User: A loop phenylalanine, followed by two prolines, stands out at this site on a RelE/ParE family toxin (type II toxin-antitoxin system) from an unclassified Brevundimonas.

The target sequence is MEIASIRHKALRQFAETGRSKGLPAALVGRLTNILAYIDAIATEDELLFPPNFGAHRLTGDRAGVWSLVLTRNWRLTFRVTPDLEIEDMDLEDYH

The starting nanobody is EVQLQESGGGLVQAGGSLRLSCAASGSSSPILVAGWYRQAPGKQREVVAVIFIDGETDYVDSVKGRFTISRDNAKNTVYLQMNSLKPEDTAVYYCNVKLEGQTKPAEWGKGTLVTVSS

Here is the predicted structure of the unmutated complex.
């Protein structure tokens, strides 16, 4: 699936250039795995396949937003369009 | 440009084994993630197994304990060892890879047919 937009500035730089400045060092390896997997898949349901990603859709005020577990305190979030593009990708600190 | 070629499919009796190979050519960059996928007749293509650059693997529940994904970085090759094969494993098997520095998705190969007879 294509990533059409990334909200987080340092994550956008990482996805575009491979440079990890401005990202927590603990997230870089897992972000690499997740971004590479997203690029390789063709369907939205494939996000659920790797159980270690903890992928699920949020509810309530954020219904329709996907959340993947990076660490205990960090999430990767985004929307998937009807055209199977990823939008508004962001890093969220859940402390 | 990365090109993918699957091989190792064939006809095998239930309980048998096959080893699939996926050669990635056109780059010497490291494999960040590789996966095996399968498509049974009239079904959508589904993920079977993935392997990441750090060696972590994941499998669909129906193949856990029977299939093993592995890679040989020196040959830029990904493998799927399939043991205890069942008729429901019958499908065309495809690989896909994401290489470091890859700017365009690899195109799907033609796949390799696995037929498991009862």
């Amino acid at each position: 699936m294509e990533i059409a937009s990334i909200r987080h500035k340092a994550l956008r730089q990482f996805a575009e250039t491979g440079r990890s400045k401005g990202l927590p060092a603990a997230l870089v390896g897992r972000l690499t795995n997740i971004l590479a997997y997203i690029d390789a898949i063709a369907t939205e349901d494939e996000l659920l396949f790797p159980p270690n990603f903890g992928a699920h859709r949020l509810t309530g005020d954020r219904a329709g937003v996907w959340s993947l577990v990076l660490t205990r305190n960090w999430r990767l979030t985004f929307r998937v369009t009807p055209d199977l593009e990823i939008e508004d990708m962001d890093l969220e600190d859940y402390h | 440009e990365v090109q993918l070629q699957e091989s190792g499919g064939g006809l095998v009796q239930a309980g048998g084994s096959l080893r699939l190979s996926c050669a990635a050519s056109g780059s010497s960059s490291p494999i960040l993630v590789a996966g095996w996928y399968r498509q049974a007749p009239g079904k959508q293509r589904e993920v079977v197994a993935v392997i990441f650059i750090d060696g972590e693997t994941d499998y669909v529940d129906s193949v856990k304990g029977r299939f093993t994904i592995s890679r040989d970085n020196a040959k830029n090759t990904v493998y799927l060892q399939m043991n205890s094969l069942k008729p429901e494993d019958t499908a065309v098997y495809y690989c896909n890879v994401k290489l470091e520095g890859q700017t365009k998705p690899a195109e799907w190969g033609k796949g390799t047919l696995v037929t498991v007879s009862s």

How do they meet?

Reply: Every structure and effect here is predicted, with no binding measurements behind it. The nanobody covers that loop, around target F49, and a neighboring helix bearing target N33, A36 and Y37. Numbering is sequential along each chain, and changes always refer to the binder.

User: What do D58E and K98G do?

Reply: They are predicted to be severely damaging. Binder D58 in CDR2 starts against target F49, P50 and P51, while K98 in CDR3 touches target A36 and forms a salt bridge with D39. Glycine cannot keep that bridge, but the variant has no reliable pose, and either change could be responsible.

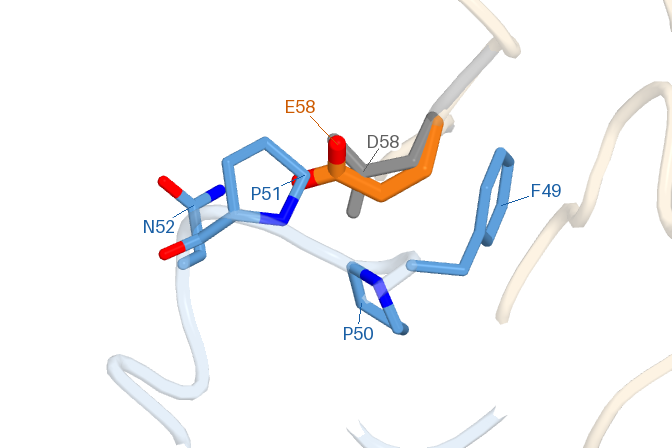
D58E overlaid on the earlier pose near target F49 to N52, with old side chains gray, new ones orange and target residues blue. Dashes in these pictures mark polar contacts in a single prediction; the text counts only contacts that most of the models share.

User: How about F52P with D58Y?

Reply: The calculation disfavors them. Binder F52 in CDR2 normally rests against target N33 and F53. Proline removes that aromatic surface and may distort the backbone, which could mask any benefit from tyrosine. The binding mode is uncertain.

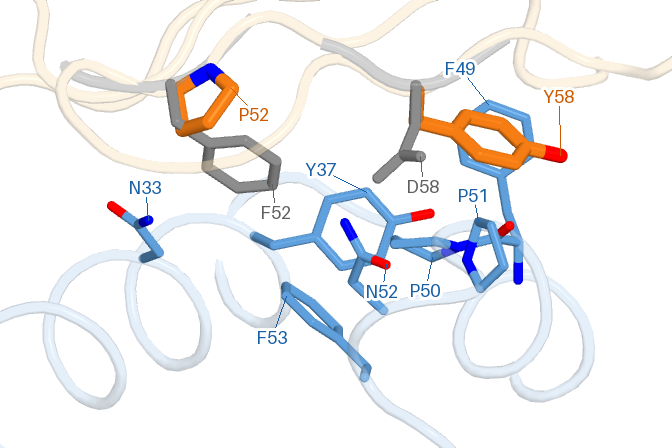
F52P and D58Y overlaid on the earlier pose near target N33, F49 and F53.

User: And V50G with N96Y?

Reply: These are expected to reduce affinity. Binder V50 contacts target Y37 and F49, whereas N96 only grazes target A40. Glycine may leave a hollow beside the rings, or tyrosine may crowd the helix; no dependable pose settles it.

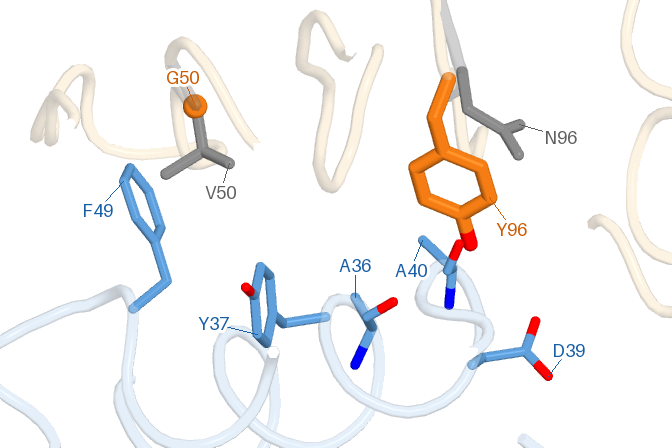
V50G and N96Y overlaid on the earlier pose near target Y37, A40 and F49.

User: What follows from F52Q and P105E?

Reply: They are predicted to impair binding greatly, leaving the pose unresolved. Glutamine puts a polar group where a ring met target F53. Binder P105 in CDR3 lies just within reach of target D39, so glutamate might also bring charge repulsion.

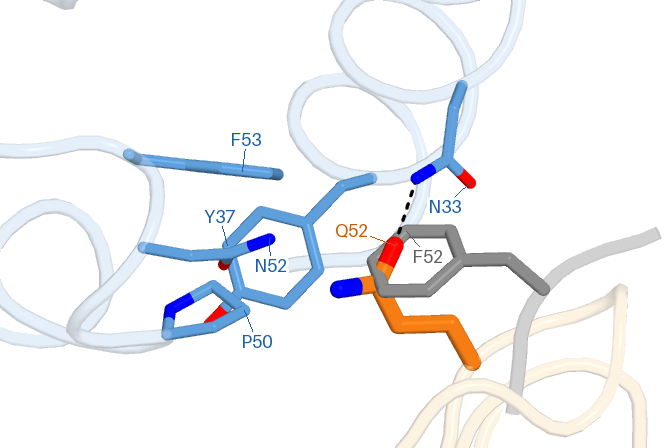
F52Q with target N33, Y37 and F53.

User: What about F52K and Y59I?

Reply: This variant is predicted to bind more weakly, with no trustworthy pose. Binder Y59 only brushes target F49, so a charge replacing the ring beside target F53 is the likelier cause, though it is not isolated.

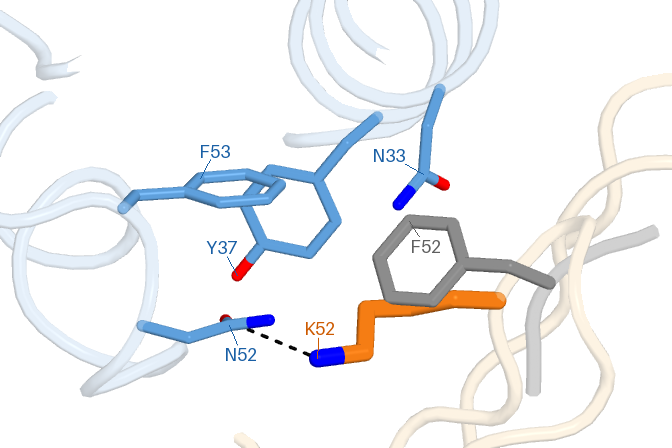
F52K with target N33, Y37 and F53.

User: What does L32P do alone?

Reply: It is predicted to be damaging. Binder L32 in CDR1 leans on target A36. Proline may bend the loop unsuitably, but the complex is too uncertain to show this.

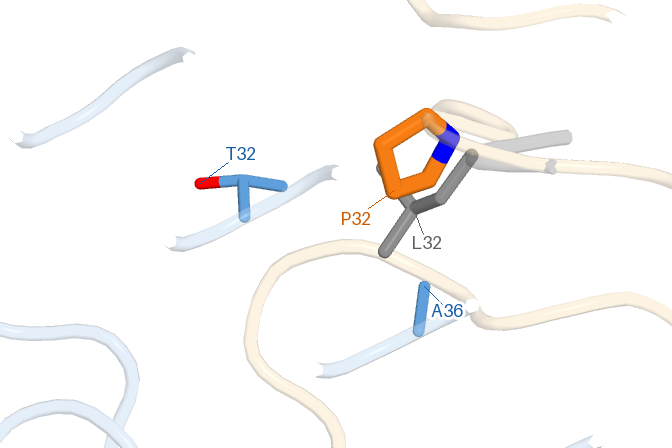
L32P with target T32 and A36.

User: And P105Y alone?

Reply: The calculation strongly disfavors it. The proline's faint contact with target D39 does not explain so large an effect, and no clear pose emerges. A bulky ring may not fit here.

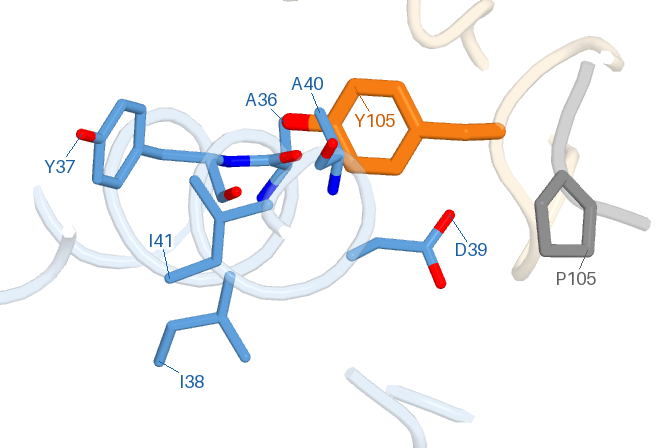
P105Y overlaid on the earlier pose near target A36, D39 and A40.

User: How do F52L and D58L fare?

Reply: They are predicted to be tolerated, ranking about level, so the starting design remains the incumbent. Binder L52 trades target N33 and F53 for Y37, and L58 keeps target F49 and P50 but loses P51. Binder Y37 gains a hydrogen bond to target E46. Gains and losses may cancel.

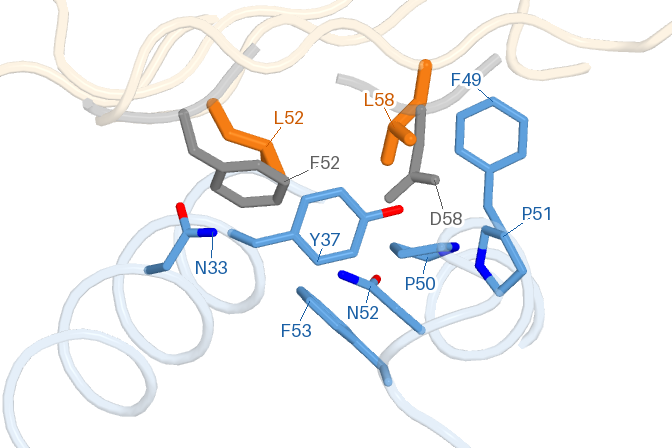
F52L and D58L with target Y37, F49, P50 and F53.

User: Next, E56Q with D58F?

Reply: They are predicted to improve binding, and this becomes the incumbent. In CDR2, Q56 hydrogen-bonds to target N52, which glutamate hardly reached. Binder F58 spans target F49 through N52, and a ring plausibly suits phenylalanine and prolines better than a carboxylate does. Binder Y37 and N96 also gain hydrogen bonds, to target E46 and the A40 backbone. Neither change can take sole credit.

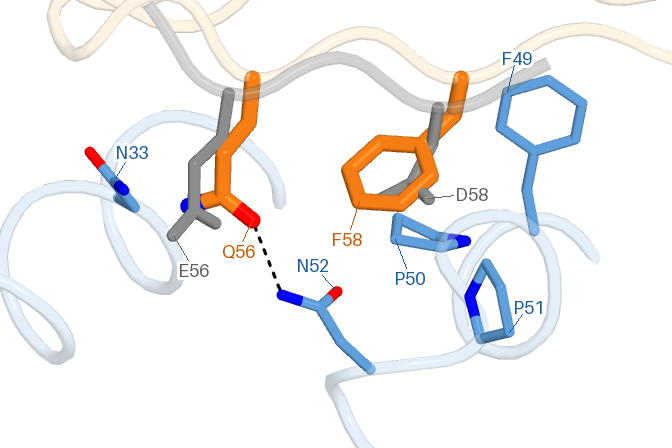
E56Q and D58F with target F49, P50, P51 and N52.

User: What happens with Q56N, F58D and Y59L?

Reply: Together they are expected to reduce affinity sharply. The shorter binder N56 loses the bond to target N52, and D58 retains only target F49 and P50. Binder L59 stays peripheral. The bonds to target E46 and A40 vanish too, undoing much of the previous round.

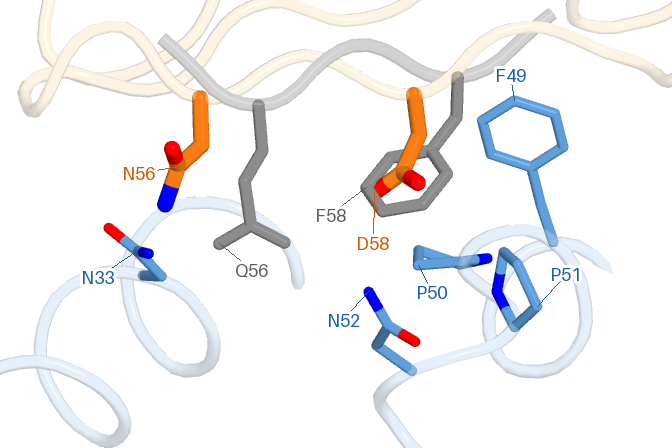
Q56N and F58D with target N33, F49, P50 and N52.

User: What does V33F do?

Reply: It is predicted to impair binding. In CDR1, valine touches target A36 and Y37; phenylalanine reaches Y37 and A40 instead. Binder L32 loses target A36, V50 loses target Y37, and the bond to target E46 breaks. In these surroundings the ring seems to displace its neighbors.

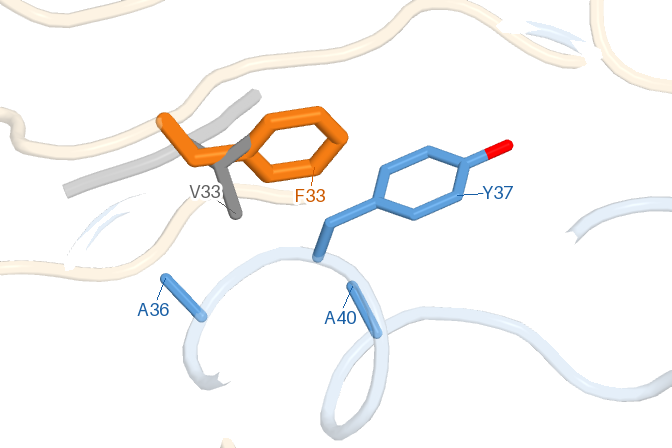
V33F with target A36, Y37 and A40.

User: And F52S with K98I?

Reply: Much weaker binding is predicted, without a credible pose. Serine is too small to cover target N33, Y37 and F53 as binder F52 does, and isoleucine cannot form the salt bridge with target D39. Their effects cannot be separated.

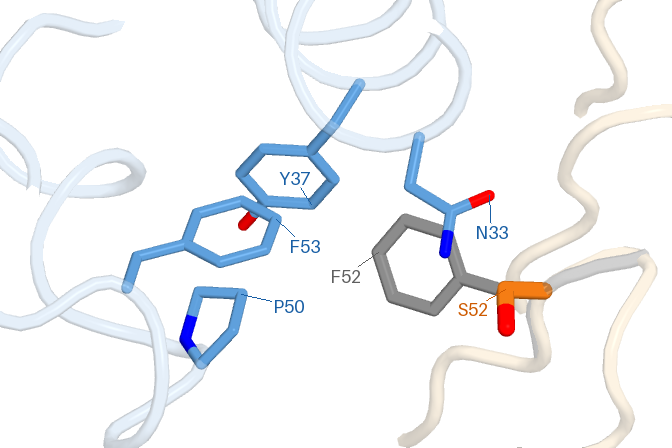
F52S overlaid on the earlier pose near target N33, Y37 and F53.

User: How about L32V with F52L?

Reply: The calculation favors them, and both enter the incumbent. Binder V32 gives up target A36, while L52 keeps target Y37 and F53. Binder V33 gains target A40, and I53 settles against target T32 and N33, although N96 and K98 lose contacts. Smaller side chains may let the helix seat differently.

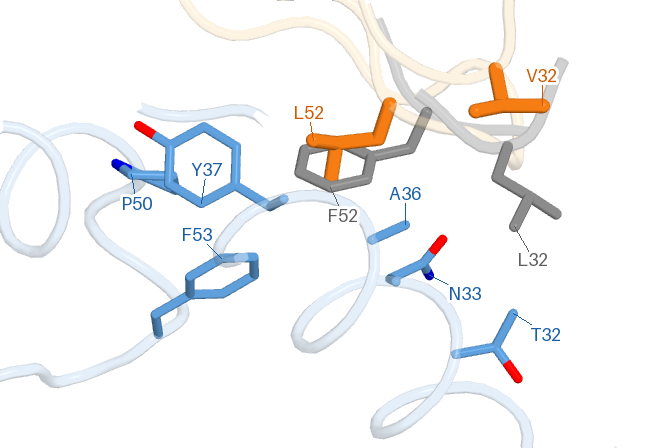
L32V and F52L with target T32, N33, A36, Y37 and F53.

User: What of I53L and F58D?

Reply: They are predicted to be highly damaging. Binder D58 keeps the target prolines but loses F49 and N52. Binder L53 still meets target T32 and makes a backbone hydrogen bond to N33, but neighboring D54 loses its hold on that asparagine. Both rounds restoring aspartate at 58 fare badly, which suggests the ring matters.

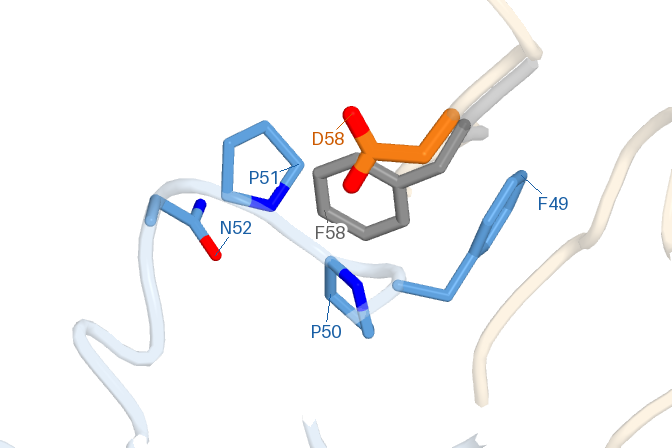
F58D with target F49, P50, P51 and N52.

User: What does V33F do in the present incumbent?

Reply: Here it is expected to enhance affinity, and it is carried forward. Where valine met target A36, Y37 and A40, the ring covers N33, A36 and Y37. The pose shifts: framework Y37 leaves target E46 for A40, and framework V47 gains target Y37 and a backbone hydrogen bond to E46. Only binder positions 32 and 52 differ from the earlier attempt, so their smaller side chains probably make room.

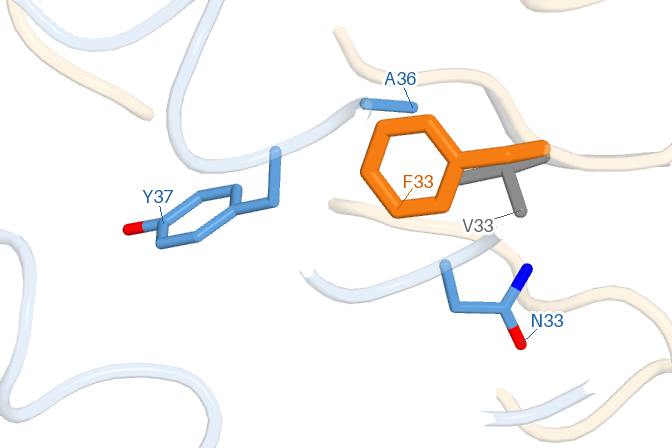
V33F with target N33, A36 and Y37, the old binder overlaid on the new pose.

User: And V32L, Y59L and P105S?

Reply: This combination is predicted to be advantageous and becomes the incumbent. Binder L32 loses a backbone hydrogen bond to target N33, L59 still skims target F49, and S105 sits more loosely by target D39. These contacts do not explain the gain. It may come indirectly, as binder R45 bonds to the target A40 backbone and I53 meets target T32.

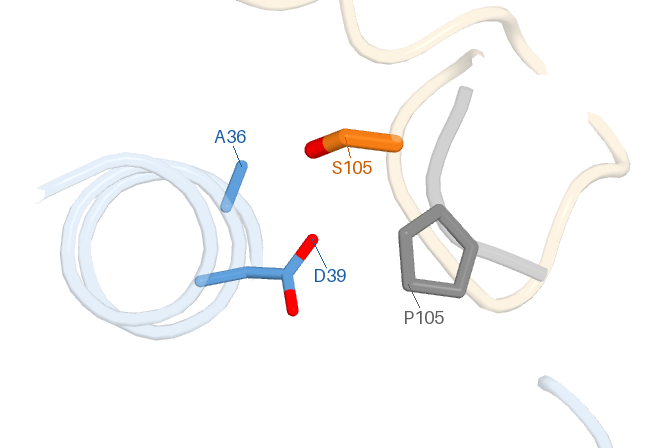
P105S with target A36 and D39.

User: What about F33Y, I53H and S105V?

Reply: The calculation disfavors them heavily. Binder Y33 slides from target N33 toward A40, and H53 keeps its backbone bond but loses side-chain contact with target G29, T32 and N33. Binder V105 meets target D39. A new bond to target N52 and a salt bridge to D39 apparently cannot offset this loosening and the lost framework contacts with target Y37 and A40.

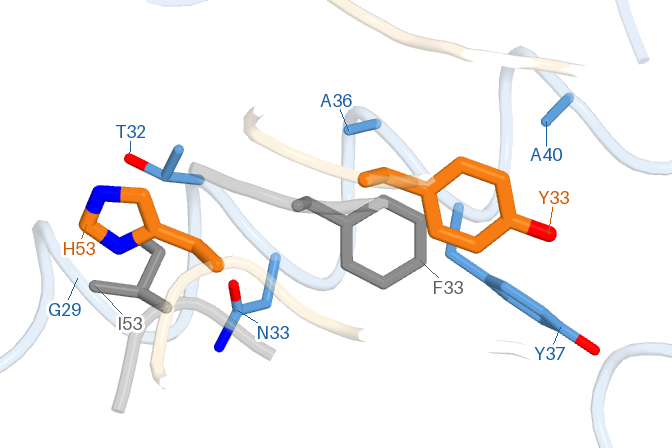
F33Y and I53H with target G29, T32, N33, A36, Y37 and A40.

User: How do F58K and L59F fare?

Reply: They are predicted to bind far more weakly, with no reliable pose. Lysine replaces the ring lying on target F49, P50 and N52 with a flexible, charged chain. That seems the likelier cause, since binder position 59 is marginal in the incumbent.

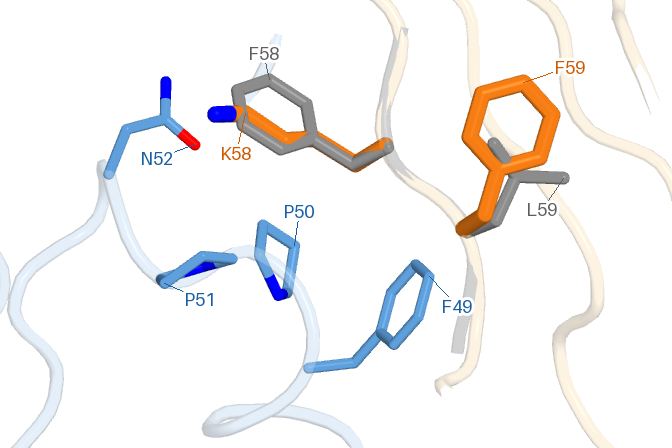
F58K and L59F with target F49, P50, P51 and N52.

User: Which design is best overall?

Reply: The incumbent carrying V33F, F52L, E56Q, D58F, Y59L and P105S is predicted to bind far more tightly than the start, with a confidently modelled interface.

Its sequence is EVQLQESGGGLVQAGGSLRLSCAASGSSSPILFAGWYRQAPGKQREVVAVILIDGQTFLVDSVKGRFTISRDNAKNTVYLQMNSLKPEDTAVYYCNVKLEGQTKSAEWGKGTLVTVSS

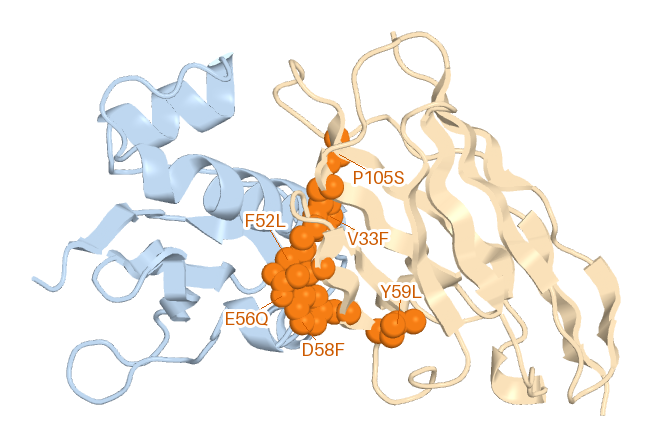
The final complex, target pale blue and binder pale orange, with side chains differing from the start as orange spheres.

User: So what does this target want?

Reply: The predictions favor nonpolar cover for both loop and helix. Around target F49 and P50, that means phenylalanine at binder 58, supported by V47, V50 and V60. Along the helix, they favor leucine at binder 52 near target N33 and F53, isoleucine at 53 near target G29 and T32, and phenylalanine at 33 over target A36 and Y37, though that ring helps only after its neighborhood changes. Binder Y37, R45, N96 and W108 surround target A40, while K98 touches target T32 and A36 without needing its original salt bridge.

They disfavor proline at binder 32 and tyrosine at 105. With less certainty, because these changes come in combinations, they also argue against charge at 58, polar residues or proline at 52, glycine at 50 and replacing K98.